The target was inosine-5'-monophosphate dehydrogenase from Nocardioidaceae: MRIADILQSKSLRDVVTIRPDAGVRELLATLAEHNIGAVVVSSDGTALEGIVSERDVVRHLHSDGTVINNVVSAIMTAEVRTCSPDDDLDEVMQVMTDGRFRHIPVASDDGAVVGIVSIGDMVKHKIDQLQFERDQLDNYVHQS

The starting design was a 64-residue helical minibinder: SYLAAIRRGVREMERRGLSSSRAIIVVLLGKDILDRPEAYSERTQRRSLEQIAEALRKAEEANQ

Backbone model:
Amino acid sequence: MRIADILQSKSLRDVVTIRPDAGVRELLATLAEHNIGAVVVSSDGTALEGIVSERDVVRHLHSDGTVINNVVSAIMTAEVRTCSPDDDLDEVMQVMTDGRFRHIPVASDDGAVVGIVSIGDMVKHKIDQLQFERDQLDNYVHQS
Amino acid sequence: SYLAAIRRGVREMERRGLSSSRAIIVVLLGKDILDRPEAYSERTQRRSLEQIAEALRKAEEANQ
Repeated sequence: MRIADILQSKSLRDVVTIRPDAGVRELLATLAEHNIGAVVVSSDGTALEGIVSERDVVRHLHSDGTVINNVVSAIMTAEVRTCSPDDDLDEVMQVMTDGRFRHIPVASDDGAVVGIVSIGDMVKHKIDQLQFERDQLDNYVHQS
Repeated sequence: SYLAAIRRGVREMERRGLSSSRAIIVVLLGKDILDRPEAYSERTQRRSLEQIAEALRKAEEANQ
């Protein structure tokens, strides 16, 4: 199984990105509208400048409520580990588990962002595959 | 305080079945729309609240 298989199964062909100078208000709306936990940060929609997530918003909550006034670049993670569409799913899951990060941007050979995958995406894909394999075994047994 | 209000809202959303991180986003966004509606277009308000309502419905079904 490859990361590309997960990208195809998500039915999101365009990468959701946000500009580094966008406000946290726009970030919250983007996360909610697309029902996603993280967004790629890019000025032009293809160059990876960082990743910003629900956890980044939580990490910057203060008692005075000032997180809403920040820009994305102030709370994002700029030094981002990436993966390739050709990478093996289980190997990427291990990297993410060891590094304790929940989302990883997917970059093509030329460095352009082509997607983002979560641990949840990978787990769902594996569960769906196991259920398909179980159903195929069931069908084989009943053919006799 | 602000943080206490956020935590109360988050507990309510978690009781309704949202994950902790999603609950925080829902409470922050919903509170900001209610406090500063002028910062959002009516279309953005409607779309954002519809997605929040959809997430709550899915979370409640999963808790069945």

The target site had a hydrophobic middle, including L28, L31, V57 and V58, bordered by the charges of R25, E33 and E54. The binder's second helix laid I24, I25 and L29 across this middle, with R22 pairing with target E54 at one end and D32 with target R25 at the other. Its third helix lay beside target A32 and E33.

All structures and binding changes here were computed, not measured. Each step mutated the parent sequence, the best design up to that point, and only improvements were carried forward.

In step 1, predicted affinity following I24L/I25R/D32W turned out far lower. Binder I24 had rested on target V58, I25 on L28, L31 and E54, and D32 had formed its salt bridge. The variant could not be placed reliably. Putting a charge among hydrophobic residues and removing an ion pair were both plausible costs, but neither was isolated.

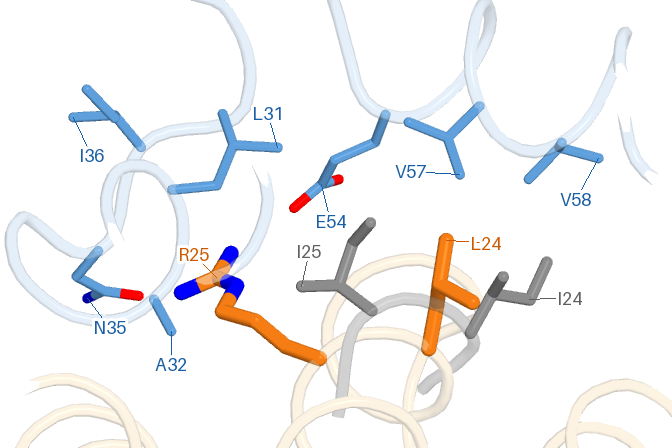
I25R and I24L are laid onto the parent's pose near target L31, E54 and V58, with old side chains gray, new ones orange and target residues blue. Only one of the repeated predictions is pictured each time, with dashes for its possible hydrogen bonds; the text goes by what most predictions agree on, which may be fewer bonds.

In step 2, with S21Y/R22V present, the binder's hold was expected to loosen greatly. Binder S21 had hydrogen-bonded to target E54, while R22 had paired with that glutamate and reached the backbone of L31 and I36. No dependable pose emerged. Valine could offer none of arginine's polar interactions, although the tyrosine may also have contributed.

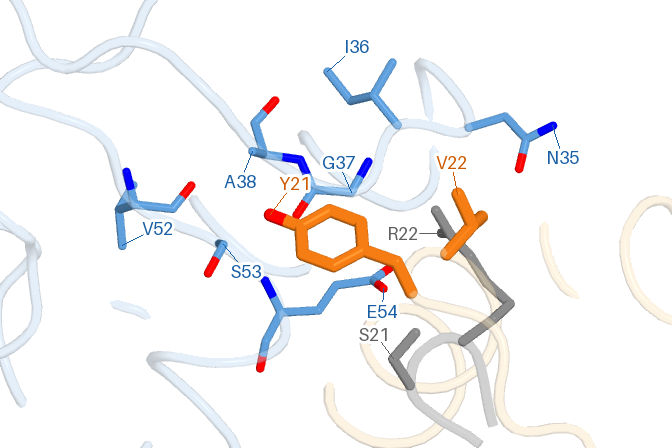
S21Y and R22V are overlaid on the parent's pose beside target N35, I36 and E54.

In step 3, with R36D in place, the target was predicted to be engaged worse than by the parent sequence. Binder R36, in the loop after the second helix, sat near the like charge of target R25. Reversing the charge might have relieved repulsion, yet the binder's position became uncertain. The contacts did not explain the loss.

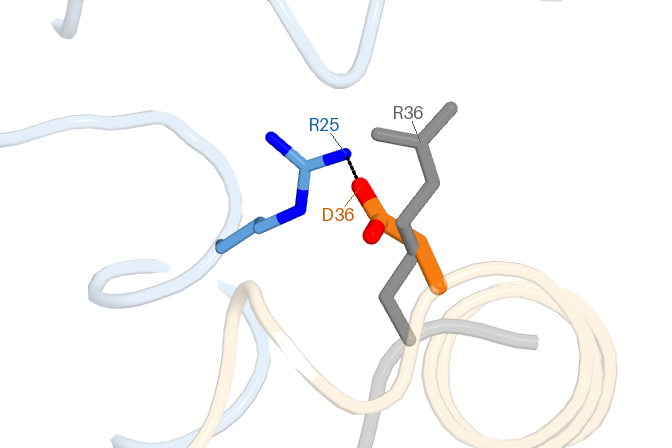
R36D is shown with target R25.

Step 4, A39W, was computed to be unfavorable for binding. Binder A39, in the same loop, had lain against target R25. The variant had no clear placement, perhaps because a position suited to a methyl group lacked room for an indole ring.

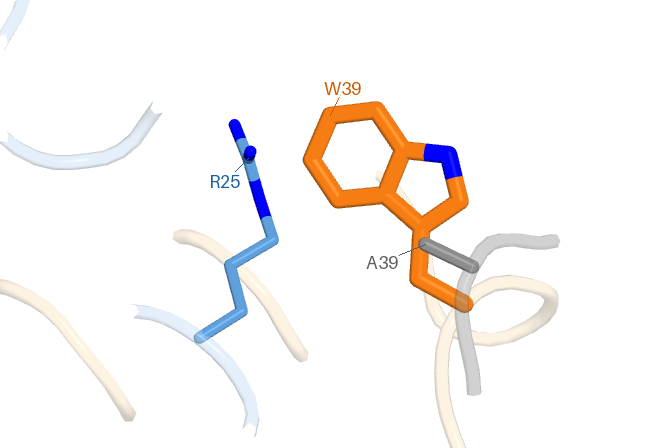
A39W appears beside target R25.

Step 5 evaluated R22E, and the predicted effect on binding was strongly unfavorable. Glutamate could not donate the arginine's hydrogen bonds to the target backbone at L31 and I36, and it would probably repel target E54. No convincing pose remained, and this single mutation established the importance of binder position 22 in the predictions.

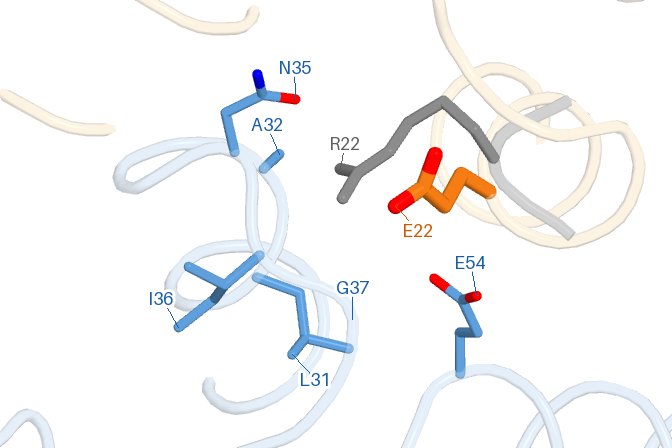
R22E is drawn among target L31, N35, I36 and E54.

In step 6, modelled affinity following D32M turned out higher, and the variant became the parent sequence. Binder residue 32 exchanged its salt bridge and its contact with target I68 for packing against R25, L28 and A29. The pose shifted too: binder I24 reached target L61 and S21 reached V58, while I25 left L31. The flexible, nonpolar methionine and this resettling apparently outweighed the lost ion pair.

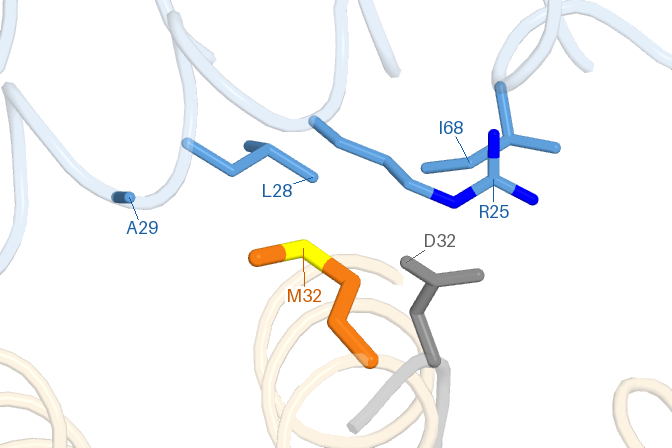
D32M is shown against target R25, L28, A29 and I68.

In step 7, with M32D/S48V present, the hold was expected to tighten, and both mutations were kept. Binder D32 recovered its contacts with target R25 and I68, and R22 gained a hydrogen bond to target N35. The new parent differed from the start only by S48V, so the net gain belonged to that third-helix valine. Its own contacts did not explain why, since it only grazed target A32, as serine had in the preceding parent.

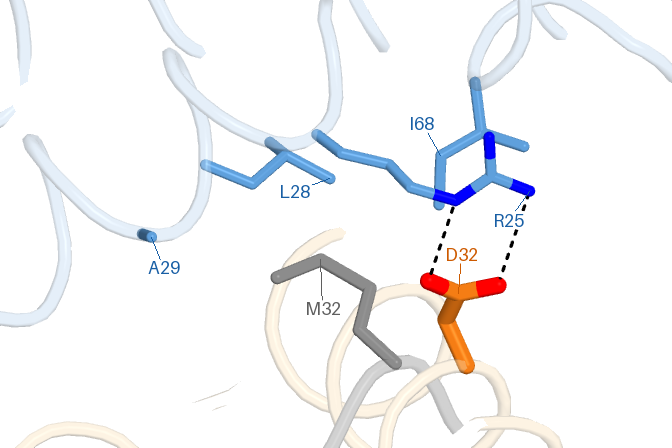
M32D is seen with target R25, L28, A29 and I68.

In step 8, with L29P in place, predicted engagement was far worse than the parent's. Binder L29 had met target L28 from within the second helix. Proline lacks the backbone amide hydrogen that a helix needs, so it probably distorted the main binding element as well as removing a hydrophobic contact. The complex could not be modelled with confidence.

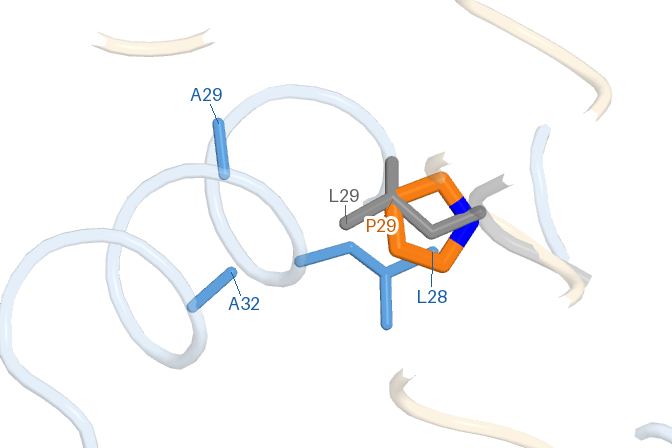
L29P is drawn opposite target L28, A29 and A32.

Step 9, S21Y/R47K, was computed to be unfavorable. Binder Y21 leaned on target R55 and V58, which serine had only brushed, and residue 47 in the third helix moved from target A32 to E33. Binder R22 also gained a hydrogen bond to the backbone of target I36. These added contacts left the loss unexplained.

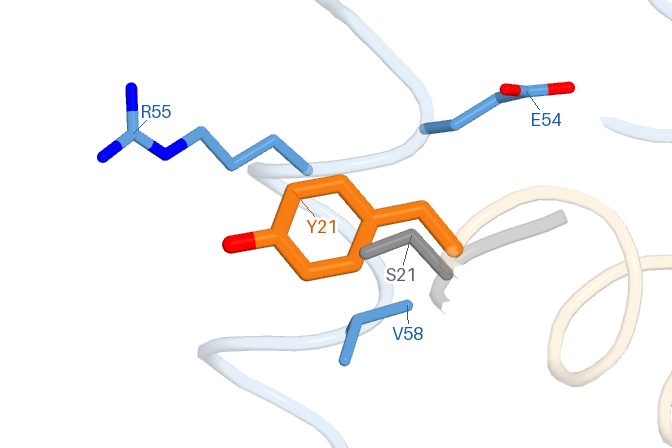
S21Y is shown near target E54, R55 and V58.

Step 10 evaluated R36E, and the prediction was strongly unfavorable. Binder R36 had lain against target R25 despite their shared charge, and with glutamate there was no trustworthy pose. Both acidic replacements had now lost ground, suggesting that the arginine's packing, or its role within the binder, mattered more than the apparent repulsion.

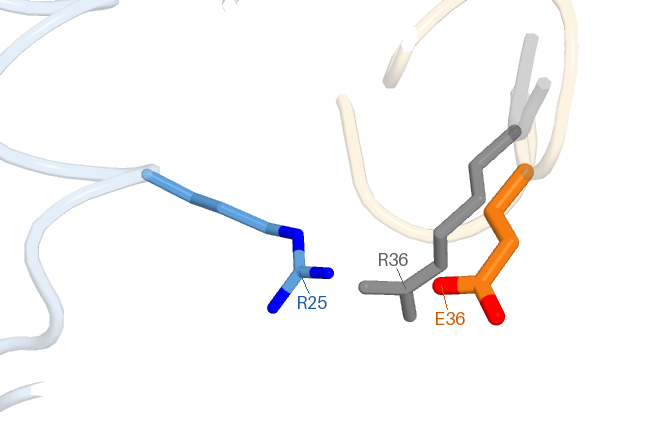
R36E appears next to target R25.

In step 11, predicted affinity following A4E/R43E turned out far lower. Binder position 4, in the first helix, had no lasting target contact before or after. R43, in the third, had formed a salt bridge with target E33 that E43 could not keep. This was the likelier cause, although an effect of A4E on the binder itself was not excluded.

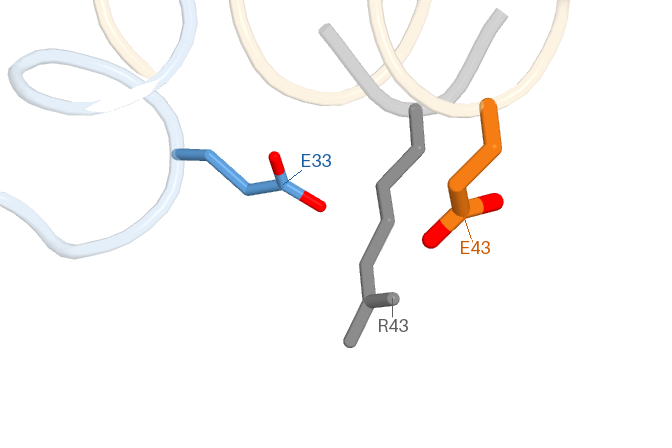
R43E is shown with target E33.

In step 12, with L29F/R47K/Q51N present, the hold was expected to loosen sharply. Binder L29 had contacted target L28, R47 had rested on A32, and Q51 had hydrogen-bonded to N35. Phenylalanine may have crowded the interface, or asparagine may have fallen short of its partner. With three mutations and no reliable pose, the cause stayed open.

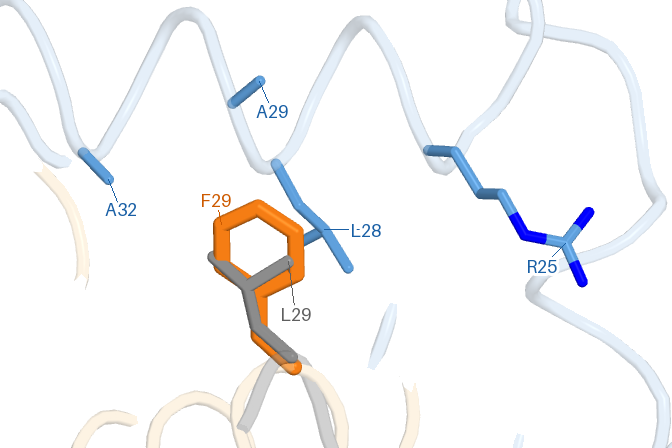
L29F is drawn with target R25, L28, A29 and A32.

In step 13, with R47K alone in place, the target was predicted to be engaged about as well as by the parent, which was retained. Lysine kept the positive charge and touched target E33 instead of A32, while binder Q51 picked up packing and a backbone hydrogen bond at A32. This pointed to S21Y as the cost in step 9, and to L29F, Q51N or both in step 12.

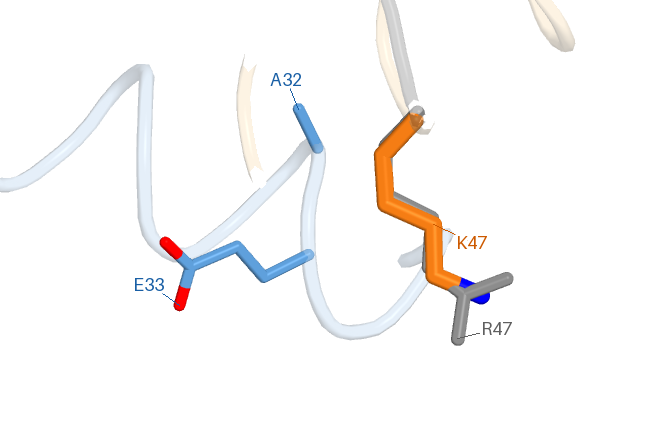
R47K is seen beside target A32 and E33.

Step 14, R22K/Y40Q/R47N, was computed to be highly unfavorable. Binder R22 had linked target N35 and E54, loop residue Y40 had skimmed R25 and I68, and R47 had met A32. The variant's placement was uncertain. Lysine preserved the charge at 22 but lacked arginine's broad hydrogen-bonding group, a possible cost that could not be separated from the other two mutations.

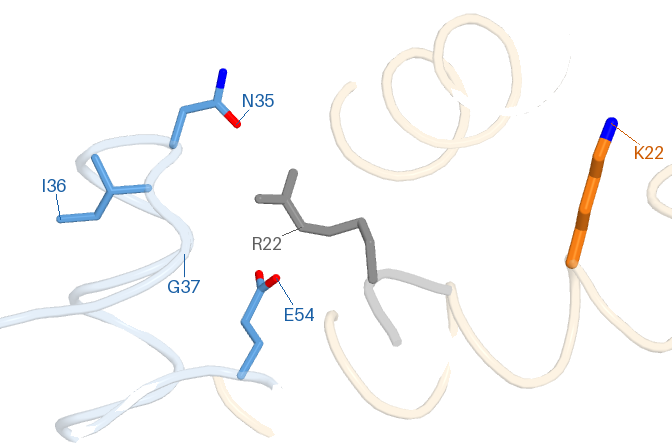
R22K is laid onto the parent's pose near target N35, I36, G37 and E54.

Step 15 evaluated S21D/I25V, and the predicted effect was strongly unfavorable. Binder D21 contacted target R55 and V58 and formed a salt bridge with R102. The smaller V25 kept target L28 and E54 but lost V57 and V58. Thinner packing, or an acid placed near target E54, may have outweighed the new ion pair.

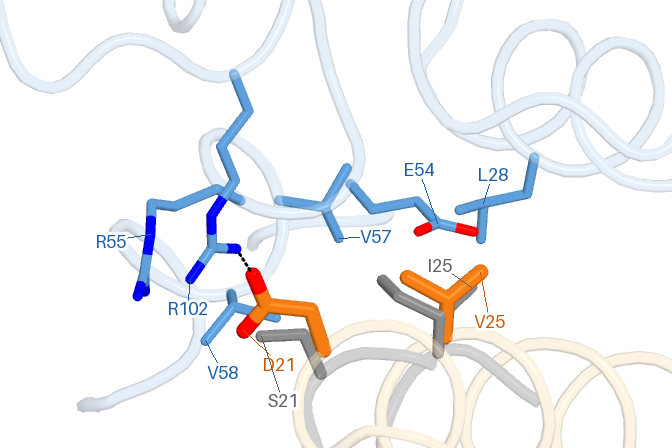
I25V and S21D are shown among target L28, E54, R55, V57, V58 and R102.

In step 16, modelled affinity following S21Y/I25V/R47K turned out higher, and all three mutations were kept. Binder Y21 spread over target E54, R55, V58 and R102, and K47 touched E33. V25 retained target E54 and V57 while giving up L28 and V58. Only I25V separated this variant from that of step 9, so valine helped in this background, possibly by making room for the tyrosine to settle.

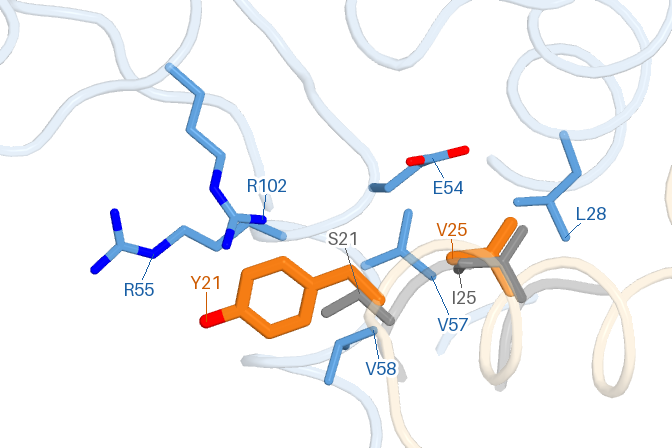
I25V and S21Y are shown among target L28, E54, R55, V57, V58 and R102.

In step 17, with D32Y/Q51I present, the hold was expected to loosen greatly. Binder D32 had paired with target R25, and Q51 had hydrogen-bonded to N35 and the backbone of A32. No credible pose was found. Since methionine had been accepted at 32, the lost charge alone seemed an insufficient explanation, and tyrosine's rigid bulk or isoleucine's nonpolar side chain may have mattered.

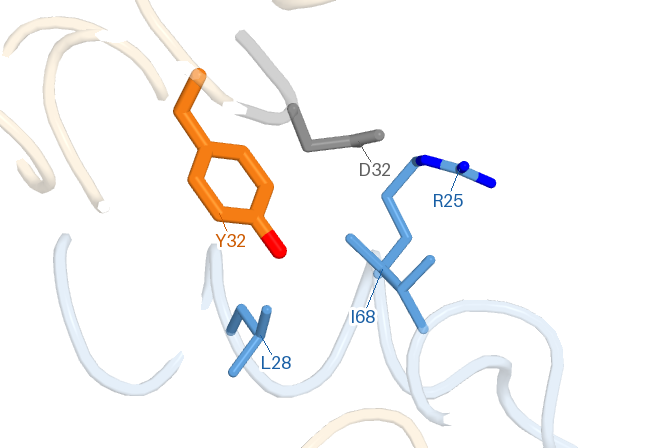
D32Y is overlaid on the parent's pose beside target R25, L28 and I68.

The best design came from step 16, carried S21Y/I25V/R47K/S48V, and was predicted to bind far better than the start, with a confidently modelled interface: SYLAAIRRGVREMERRGLSSYRAIVVVLLGKDILDRPEAYSERTQRKVLEQIAEALRKAEEANQ

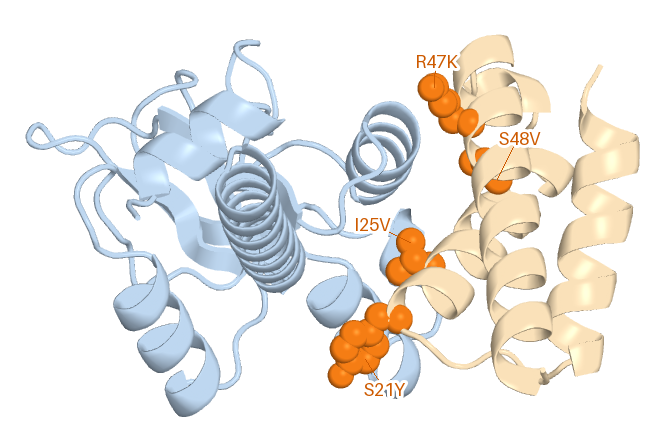
The whole final complex is shown with the target pale blue, the binder pale orange and side chains that differ from the start as orange spheres.

Overall, the predictions favored an unbroken binder helix with aliphatic side chains at 24, 25, 28 and 29, covering target L28, V57 and V58. At one end they favored binder R22 against target E54 and N35, with tyrosine at 21 provided valine occupied 25. At the other, binder position 32 could meet target R25 with either aspartate or methionine. On the third helix, the preferred design presented R43 and T44 to target E33 and Q51 to A32 and N35, with arginine or lysine at 47 and valine at 48. The predictions argued against acids at binder positions 22, 36 and probably 43, proline at 29 and tryptophan at 39.